Nanobody design against a bacterial lipoprotein

The starting design is a 116-residue nanobody, modelled with all three binding loops (CDRs) and part of its framework against a bacterial lipoprotein. Nothing here is tested at the bench: all structures and binding effects are model predictions.

Target: MLLAGCAKNNVTILNSGTNEWSQIQLNGGGQQFKIDGLKGGDSKGFSFKSKKEDGGVITGNLDGKEIKSEIGYFTPNIGNNIKIILDDQGGIEIKNLPVK

Starting binder: EVQLVESGGGLVQAGGSLRLSCAASGSISSAIQMGWYRQAPGKQRVVVASINADDVPGYSNSVKGRFTISRDNAKNTVYLQMNSLKPEDTAVYYCWLYAPGFRKYWGQGTQVTVSS

Computed backbone of the complex, before any changes:
């Protein structure tokens, strides 16, 4: 059996509110990404391969409050397609989409 | 703490089918992801199928199109339907569950042997 070294993750972070989220950090599969600021209505996407097996986390700041959410479980040979929706109330909604 | 018990393994001819079950001791409705690993003798464990909180399945390339993962939250059970089995599928199959708080569980496994 050959491991598929090409399983990609797609993670999109959408600020669905009007207030800016800042200091956003996305960790998963041994990878880390940062967004200094994400204004209301904006989104940012990342495409990456997991280097290791682990649980994923997003953190961010809204109005001086640090907020954290678990976002899924990452493995090198199965990809994820995740939409993360941030709101003005500090909510973080995780939607898992079909992988293509 | 969640306990997972796999069943449904056995000996089957190549081209045959088996259905594995994984019974959880508690609710699986809050699981971030569940899935199946397999480990053949002398090999590393590999993930072959997963299912997440939105019931989106994922498969390794080696099993895609032949295996189907599903779950029944009311029965706290995850299933793996394995069709078109090949000798290369011979392994111990382990159910796993990833829960909030970075908690991961897996069972003792069930043996699947596919003869040529």

Numbering is sequential along each chain, without an antibody scheme. The binder's CDR1 and CDR3 cover a strand surface around target Glu70, Gly72 and Tyr73, while CDR2 meets target Asn96 and Leu97. In the framework, binder Tyr37 hydrogen-bonds to target Glu53, and binder Val47 rests on the target loop containing Ile78. Below, residues are the binder's unless marked as the target's. Each round modifies the best design so far and is judged against it.

Q: In CDR3, Pro100 grazes target Glu70 and Gly101 hydrogen-bonds to it through the backbone. What do p.Pro100Glu and p.Gly101Asp do?

A: The variant is far less likely to bind, by the model, which cannot place it reliably. The new acids may repel target Glu70, and losing proline and glycine may reshape the loop.

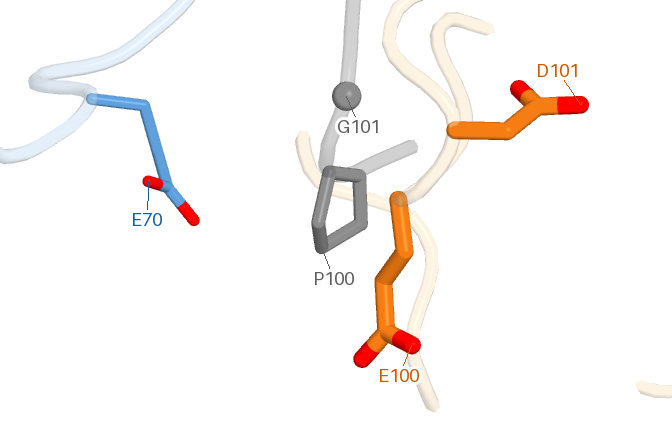
The replacements p.Pro100Glu and p.Gly101Asp beside target Glu70, with old side chains gray, new ones orange and target residues blue. The close-ups each come from a single predicted structure, whose polar contacts are dashed; the text goes by what most predictions agree on, which may be fewer bonds.

Q: Gln33 in CDR1 lies against target Tyr73. Lys104 in CDR3 touches and hydrogen-bonds to that tyrosine, and salt-bridges to target Glu53. How do p.Gln33Met and p.Lys104Tyr fare?

A: Predicted affinity is higher, and both are carried forward. Both new residues contact target Tyr73, and Tyr98 gains a hydrogen bond to target Glu70. Less polar surroundings for the target's ring may outweigh the lost bonds from lysine, though neither replacement is isolated.

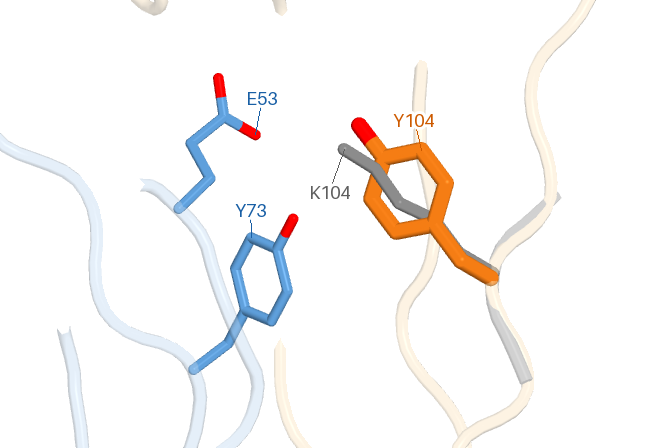
The replacement p.Lys104Tyr with target Glu53 and Tyr73.

Q: Met33 and Tyr104 touch target Tyr73; in CDR2, Asn52 touches target Asn96 and Ala53 brushes it. What follows p.Met33Glu, p.Asn52Asp, p.Ala53Ser and p.Tyr104Lys?

A: The set underperforms badly in silico, with no dependable binding arrangement. Putting charges back around target Tyr73 may be costly, but the effects cannot be separated.

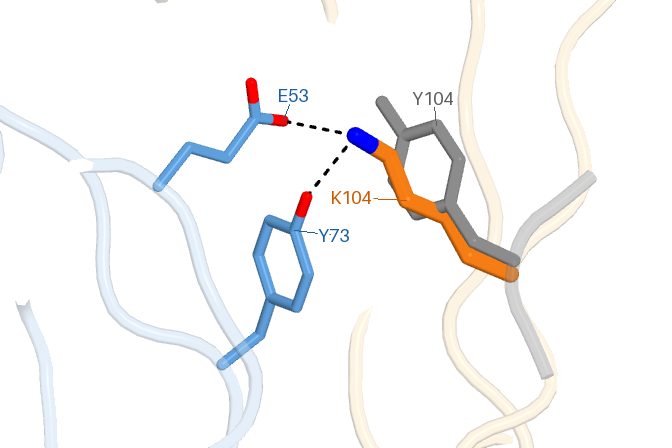
The replacement p.Tyr104Lys with target Glu53 and Tyr73.

Q: Tyr98 in CDR3 covers target Gly55 and Tyr73 and hydrogen-bonds to target Glu70. What about p.Tyr98Val?

A: It is predicted to weaken binding greatly. Valine keeps only the target Tyr73 contact, and Ile32 and Phe102 lose interactions with target Glu70. A large ring probably fills the space over the target's glycine and supports neighbouring residues.

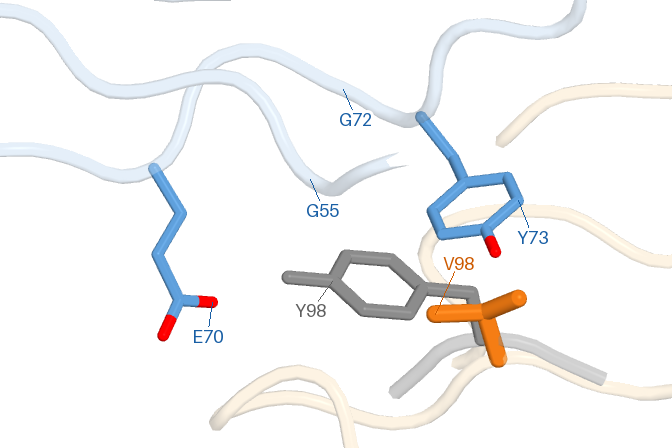
The replacement p.Tyr98Val with target Gly55, Glu70, Gly72 and Tyr73.

Q: Ile32 in CDR1 sits against target Glu70 and Gly72. Does p.Ile32Leu matter?

A: Predicted affinity is about the same, and Ile32 stays. The similarly sized leucine makes the same contacts. Tyr98 loses its hydrogen bond to target Glu70, apparently at little cost.

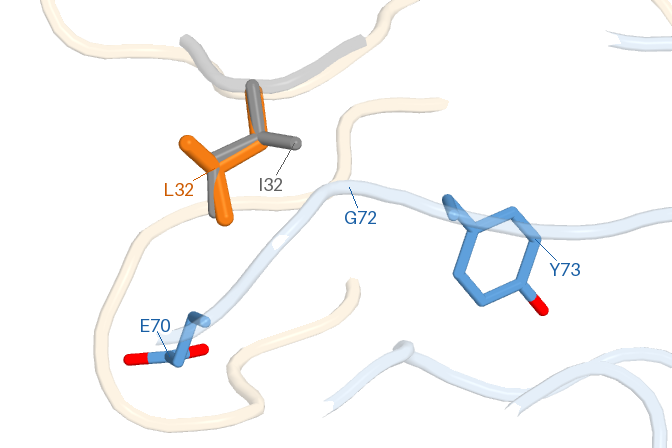
The replacement p.Ile32Leu with target Glu70, Gly72 and Tyr73.

Q: Asn52 meets target Asn96, Tyr59 skims target Asn77 and Ile78, Phe102 contacts target Val57, Lys68 and Glu70, and Tyr104 meets target Tyr73. What comes of p.Asn52Asp, p.Tyr59Lys, p.Phe102Trp and p.Tyr104Glu?

A: Binding is much less likely, by the model, and no trustworthy complex emerges. Glu104 near target Glu53 is one plausible cause among several.

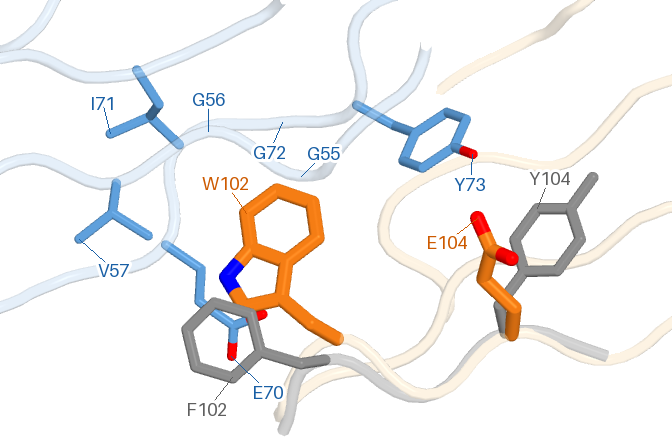
The replacements p.Phe102Trp and p.Tyr104Glu, overlaid on the earlier pose, near target Val57, Glu70 and Tyr73.

Q: Asn52 touches target Asn96, Tyr98 engages target Gly55, Glu70 and Tyr73, Ala99 grazes target Glu70, and Tyr104 touches target Tyr73. How do p.Asn52Gly, p.Tyr98Phe, p.Ala99Val and p.Tyr104Val compare?

A: Predicted affinity is much lower. Gly52 hardly reaches target Asn96. Phe98 covers target Gly55, Gly72 and Tyr73 without the hydrogen bond, while both valines keep their predecessors' partners. Smaller side chains at 52 and 104 may leave the interface underfilled.

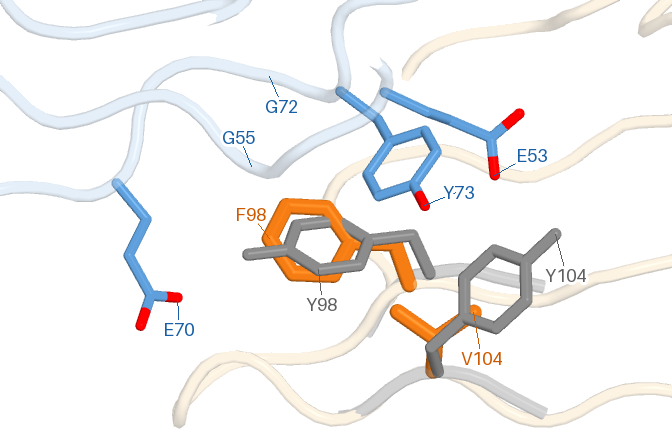
The replacements p.Tyr98Phe and p.Tyr104Val with target Glu53, Gly55, Glu70, Gly72 and Tyr73.

Q: Ser50 in CDR2 only just reaches target Ile78. What does p.Ser50Tyr do?

A: It underperforms in silico. Yet tyrosine lies against target Ile78 and hydrogen-bonds to target Asn80 and the backbone of target Gly79. These added contacts do not explain the loss; the rigid ring may fit awkwardly.

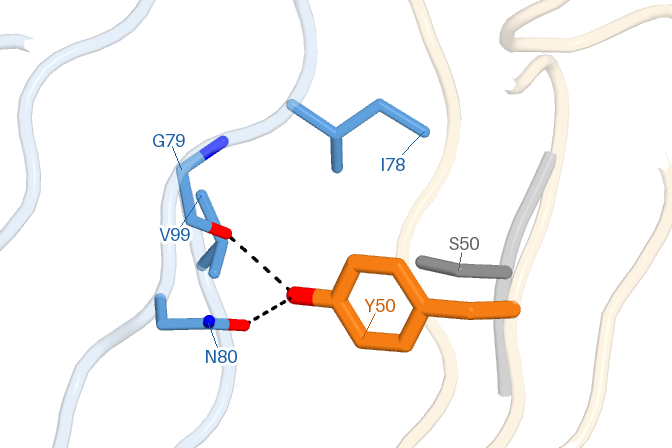
The replacement p.Ser50Tyr with target Ile78, Gly79, Asn80 and Val99.

Q: Ile32 contacts target Glu70 and Gly72, Asn52 target Asn96, and Tyr104 target Tyr73, while Gly58 in CDR2 brushes target Ile78. What follows p.Ile32Met, p.Asn52Ser, p.Gly58Leu and p.Tyr104Met?

A: Together they are predicted to weaken binding sharply. Met32 trades target Gly72 for target Ile71, Ser52 and Met104 keep their partners, and Leu58 reaches target Ile78, Asn80 and Val99. Asp54 sits less closely against target Asn96, so the leucine may be displacing CDR2.

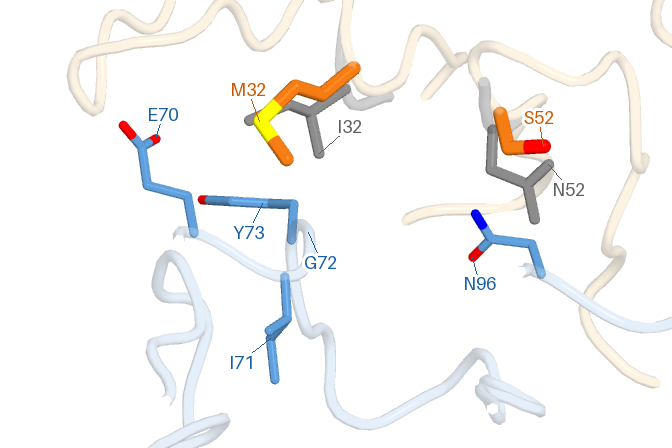
The replacements p.Ile32Met and p.Asn52Ser with target Glu70, Ile71, Gly72, Tyr73 and Asn96.

Q: Phe102 lies against target Val57, Lys68 and Glu70, with a backbone hydrogen bond to that glutamate. How does p.Phe102Arg fare?

A: It outperforms the best design so far in silico and is kept. Only its backbone bond remains, and Tyr98 loses its bond to target Glu70, so contacts do not explain the gain. Positive charge may suit the acidic neighbourhood, although no salt bridge appears.

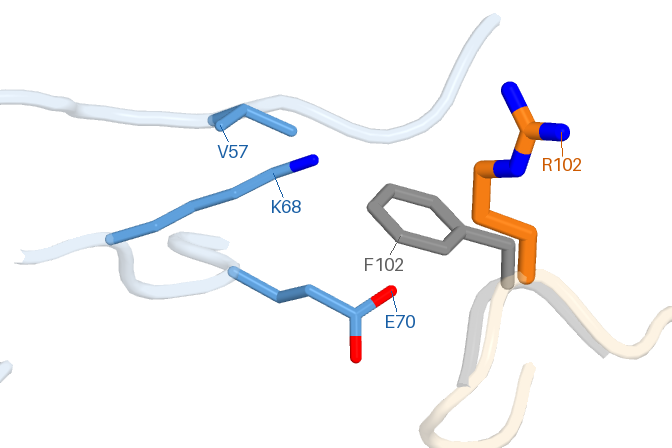
The replacement p.Phe102Arg with target Val57, Lys68 and Glu70.

Q: Tyr59 in CDR2 skims target Asn77 and Ile78. What is the effect of p.Tyr59Phe?

A: The model finds binding about equally likely, so Tyr59 remains. Phenylalanine makes the same faint contacts, suggesting that the hydroxyl contributes little.

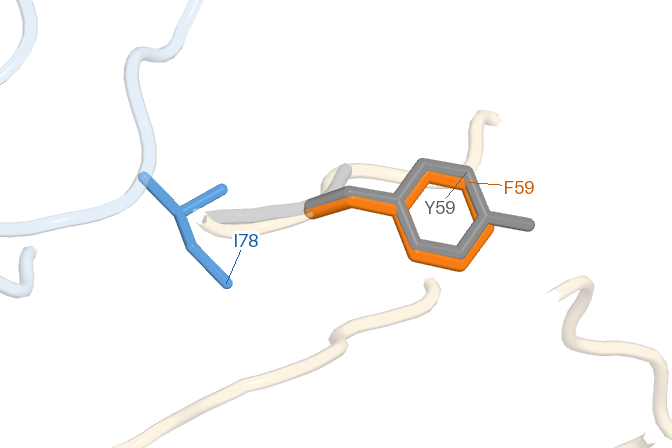
The replacement p.Tyr59Phe with target Ile78.

Q: Gly58 brushes target Ile78, and Tyr104 rests on target Tyr73. What happens with p.Gly58Lys and p.Tyr104His?

A: Predicted affinity is far lower. Lys58 reaches target Ile78, Asn80 and Val99. His104 still touches target Tyr73, but Met33 no longer does, and Tyr37 takes over from Arg45 at target Glu53. Bulk at 58 may shift the binder, though histidine could contribute.

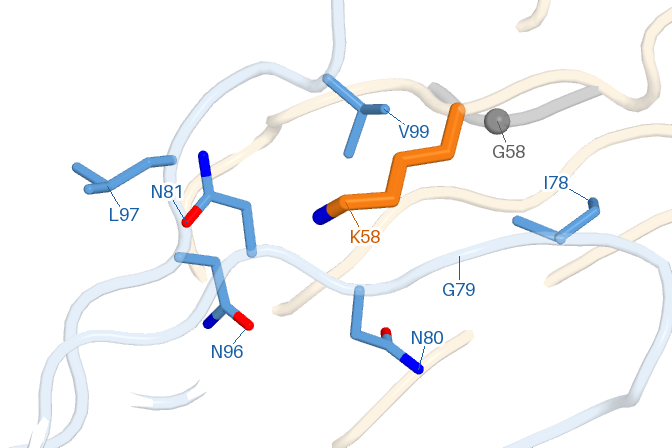
The replacement p.Gly58Lys near target Ile78, Asn80 and Val99.

Q: With Gly58 making only that faint contact with target Ile78, what does p.Gly58Ala do alone?

A: It underperforms by a wide margin in silico. Alanine merely grazes target Ile78, Gly79 and Val99, which does not explain the loss. The position may need glycine's backbone freedom or lack room for a side chain, consistent with the leucine and lysine variants.

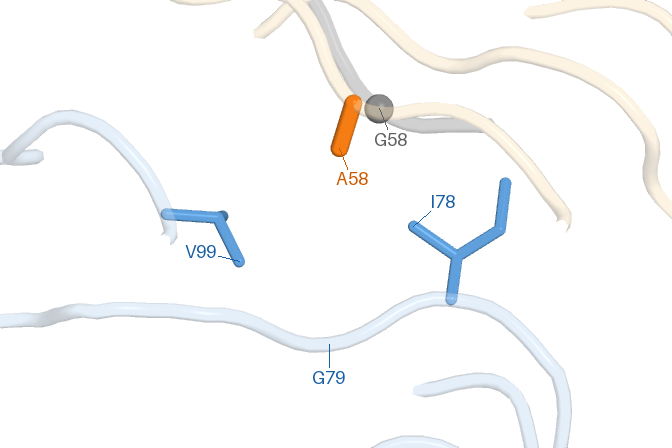
The replacement p.Gly58Ala with target Ile78, Gly79 and Val99.

Q: In CDR2, Asp54 hydrogen-bonds to the side chain and backbone of target Asn96, and Val56 touches target Asn96 and Leu97. What about p.Asp54Met and p.Val56Asp?

A: The pair is predicted to weaken binding severely. Met54 has no lasting target contact, and Asp56 scarcely reaches target Asn96. Losing both polar anchoring and nonpolar contact probably loosens this edge.

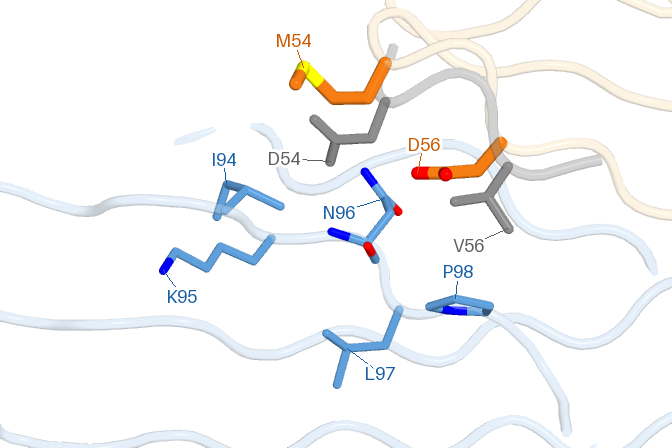
The replacements p.Asp54Met and p.Val56Asp along target Ile94 to Pro98.

Q: Ser50 grazes target Ile78, Asn52 touches target Asn96, Ala53 brushes it, and Val56 contacts target Asn96 and Leu97. How do p.Ser50Arg, p.Asn52Asp, p.Ala53Ser and p.Val56Tyr perform?

A: The variant is more likely to bind, by the model, and all four are carried forward. Arg50 lies along target Ile78 and hydrogen-bonds to target Asn80 and the backbone of target Gly79. Asp52 still touches target Asn96, Ser53 hydrogen-bonds to it, and Tyr56 extends to target Pro98. Flexible arginine may reach the same partners as Tyr50 with less strain, but credit belongs to the set.

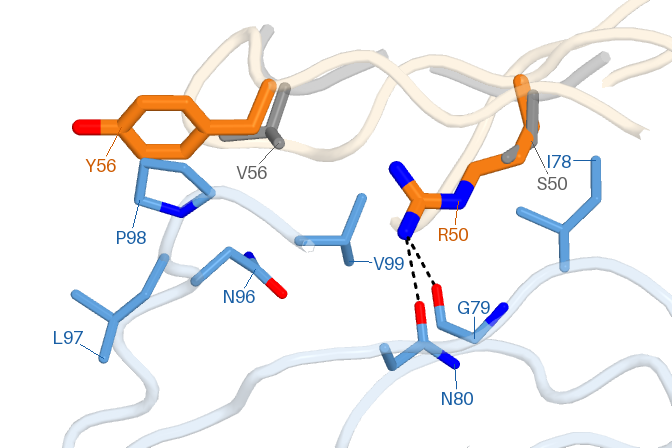
The replacements p.Ser50Arg and p.Val56Tyr with target Ile78 to Asn80 and Asn96 to Val99.

Q: Met33 touches target Tyr73, Arg50 engages target Ile78 to Asn80, Gly58 brushes target Ile78, and Pro100 grazes target Glu70. What follows p.Met33Arg, p.Arg50Leu, p.Gly58His and p.Pro100Val?

A: Predicted affinity is much lower, and the binder sits differently. Arg33 takes over the bonds to target Gly79 and Asn80, Leu50 keeps only target Ile78, His58 meets target Ile78 and Val99, and Val100 has no steady contact. Losing Gly58 may again contribute.

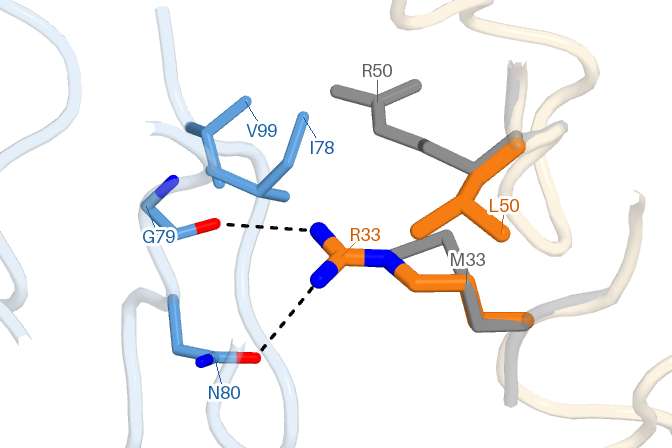
The replacements p.Met33Arg and p.Arg50Leu, with the old binder overlaid on the new pose, near target Ile78, Gly79, Asn80 and Val99.

Q: Met33, Tyr98 and Tyr104 surround target Tyr73, Tyr98 also covers target Gly55, and Arg50 engages target Ile78 to Asn80. What do p.Met33Asp, p.Arg50Phe, p.Tyr98Ala and p.Tyr104Ala do?

A: They underperform heavily in silico, and the binder's placement becomes uncertain. The set probably strips away much of the cover around target Tyr73, along with arginine's hydrogen bonds.

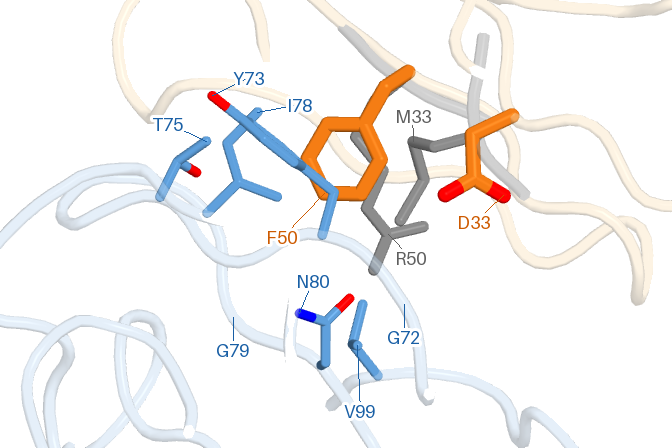
The replacements p.Met33Asp and p.Arg50Phe, overlaid on the earlier pose, near target Tyr73, Ile78, Gly79 and Asn80.

Q: Arg50 engages target Ile78 to Asn80, and Asp52 touches target Asn96. What is the result of p.Arg50Ser and p.Asp52Asn?

A: Binding is less likely, by the model. Ser50 hardly reaches target Ile78 and makes no hydrogen bonds to the loop, while Asn52 keeps its partner. The Arg50 and Asp52 pair therefore appears useful, perhaps through arginine's reach, although their shares are unknown.

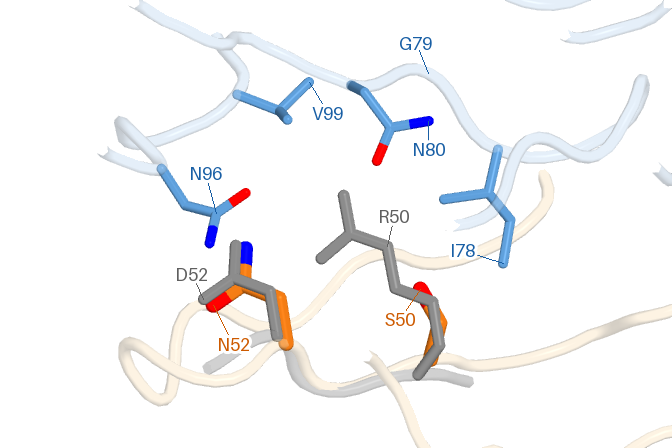
The replacements p.Arg50Ser and p.Asp52Asn with target Ile78, Gly79, Asn80, Asn96 and Val99.

Q: Met33 touches target Tyr73, Arg50 engages target Ile78 to Asn80, Ser53 hydrogen-bonds to target Asn96, and Tyr56 covers target Asn96 to Pro98. How do p.Met33Arg, p.Arg50Ser, p.Ser53Ala and p.Tyr56Val fare?

A: They are predicted to weaken binding greatly. Arg33 touches target Tyr73 and bonds to target Asn80, and Val56 keeps the tyrosine's partners, but Ser50 and Ala53 lose their predecessors' hydrogen bonds. Arginine at 33 seems unable to compensate and may itself be unfavourable.

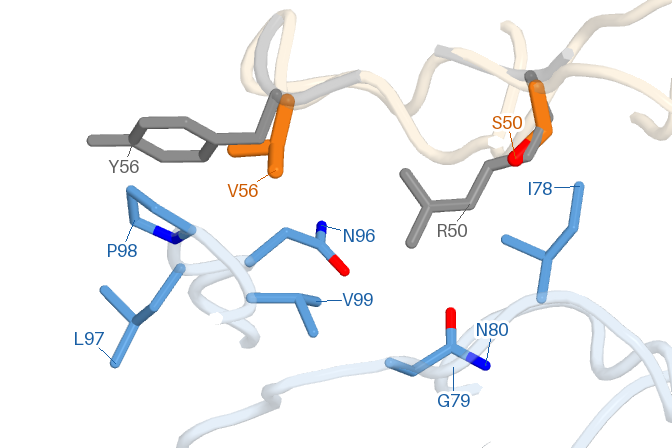
The replacements p.Arg50Ser and p.Tyr56Val with target Ile78 to Asn80 and Asn96 to Val99.

The best design overall carries p.Gln33Met, p.Ser50Arg, p.Asn52Asp, p.Ala53Ser, p.Val56Tyr, p.Phe102Arg and p.Lys104Tyr. It far outperforms the start in silico, with a confidently modelled interface.

Final binder: EVQLVESGGGLVQAGGSLRLSCAASGSISSAIMMGWYRQAPGKQRVVVARIDSDDYPGYSNSVKGRFTISRDNAKNTVYLQMNSLKPEDTAVYYCWLYAPGRRYYWGQGTQVTVSS

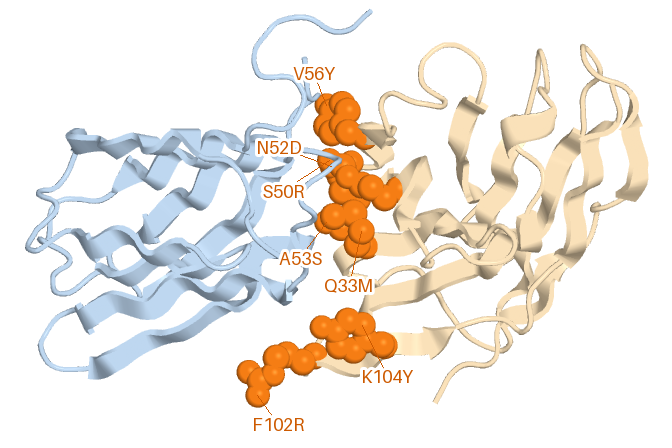
The whole final complex, with the target pale blue, the binder pale orange and side chains that differ from the start as orange spheres.

Around target Tyr73, the predictions favor large, uncharged side chains: Met33, Tyr98 and Tyr104, alongside the unvaried Trp96. Near target Glu70, they favor isoleucine or leucine at 32, the Gly101 backbone bond, and arginine over phenylalanine at 102, although Arg102 makes no steady contact in the final model. The target's Ile78 to Asn80 loop appears to suit a long, flexible hydrogen-bond donor, Arg50. Target Asn96 is met by small polar residues, Asp52, Ser53 and Asp54, with Tyr56 covering the neighbouring stretch. Framework Tyr37 and Val47 add support but are never varied.

The predictions argue against replacing Gly58, shrinking Tyr98 or putting tyrosine at 50. On the weaker evidence of combined replacements, they also disfavor charge at 33, acids in CDR3 near the target's glutamates, and giving up Asp54. Extra contacts alone do not reliably raise predicted affinity.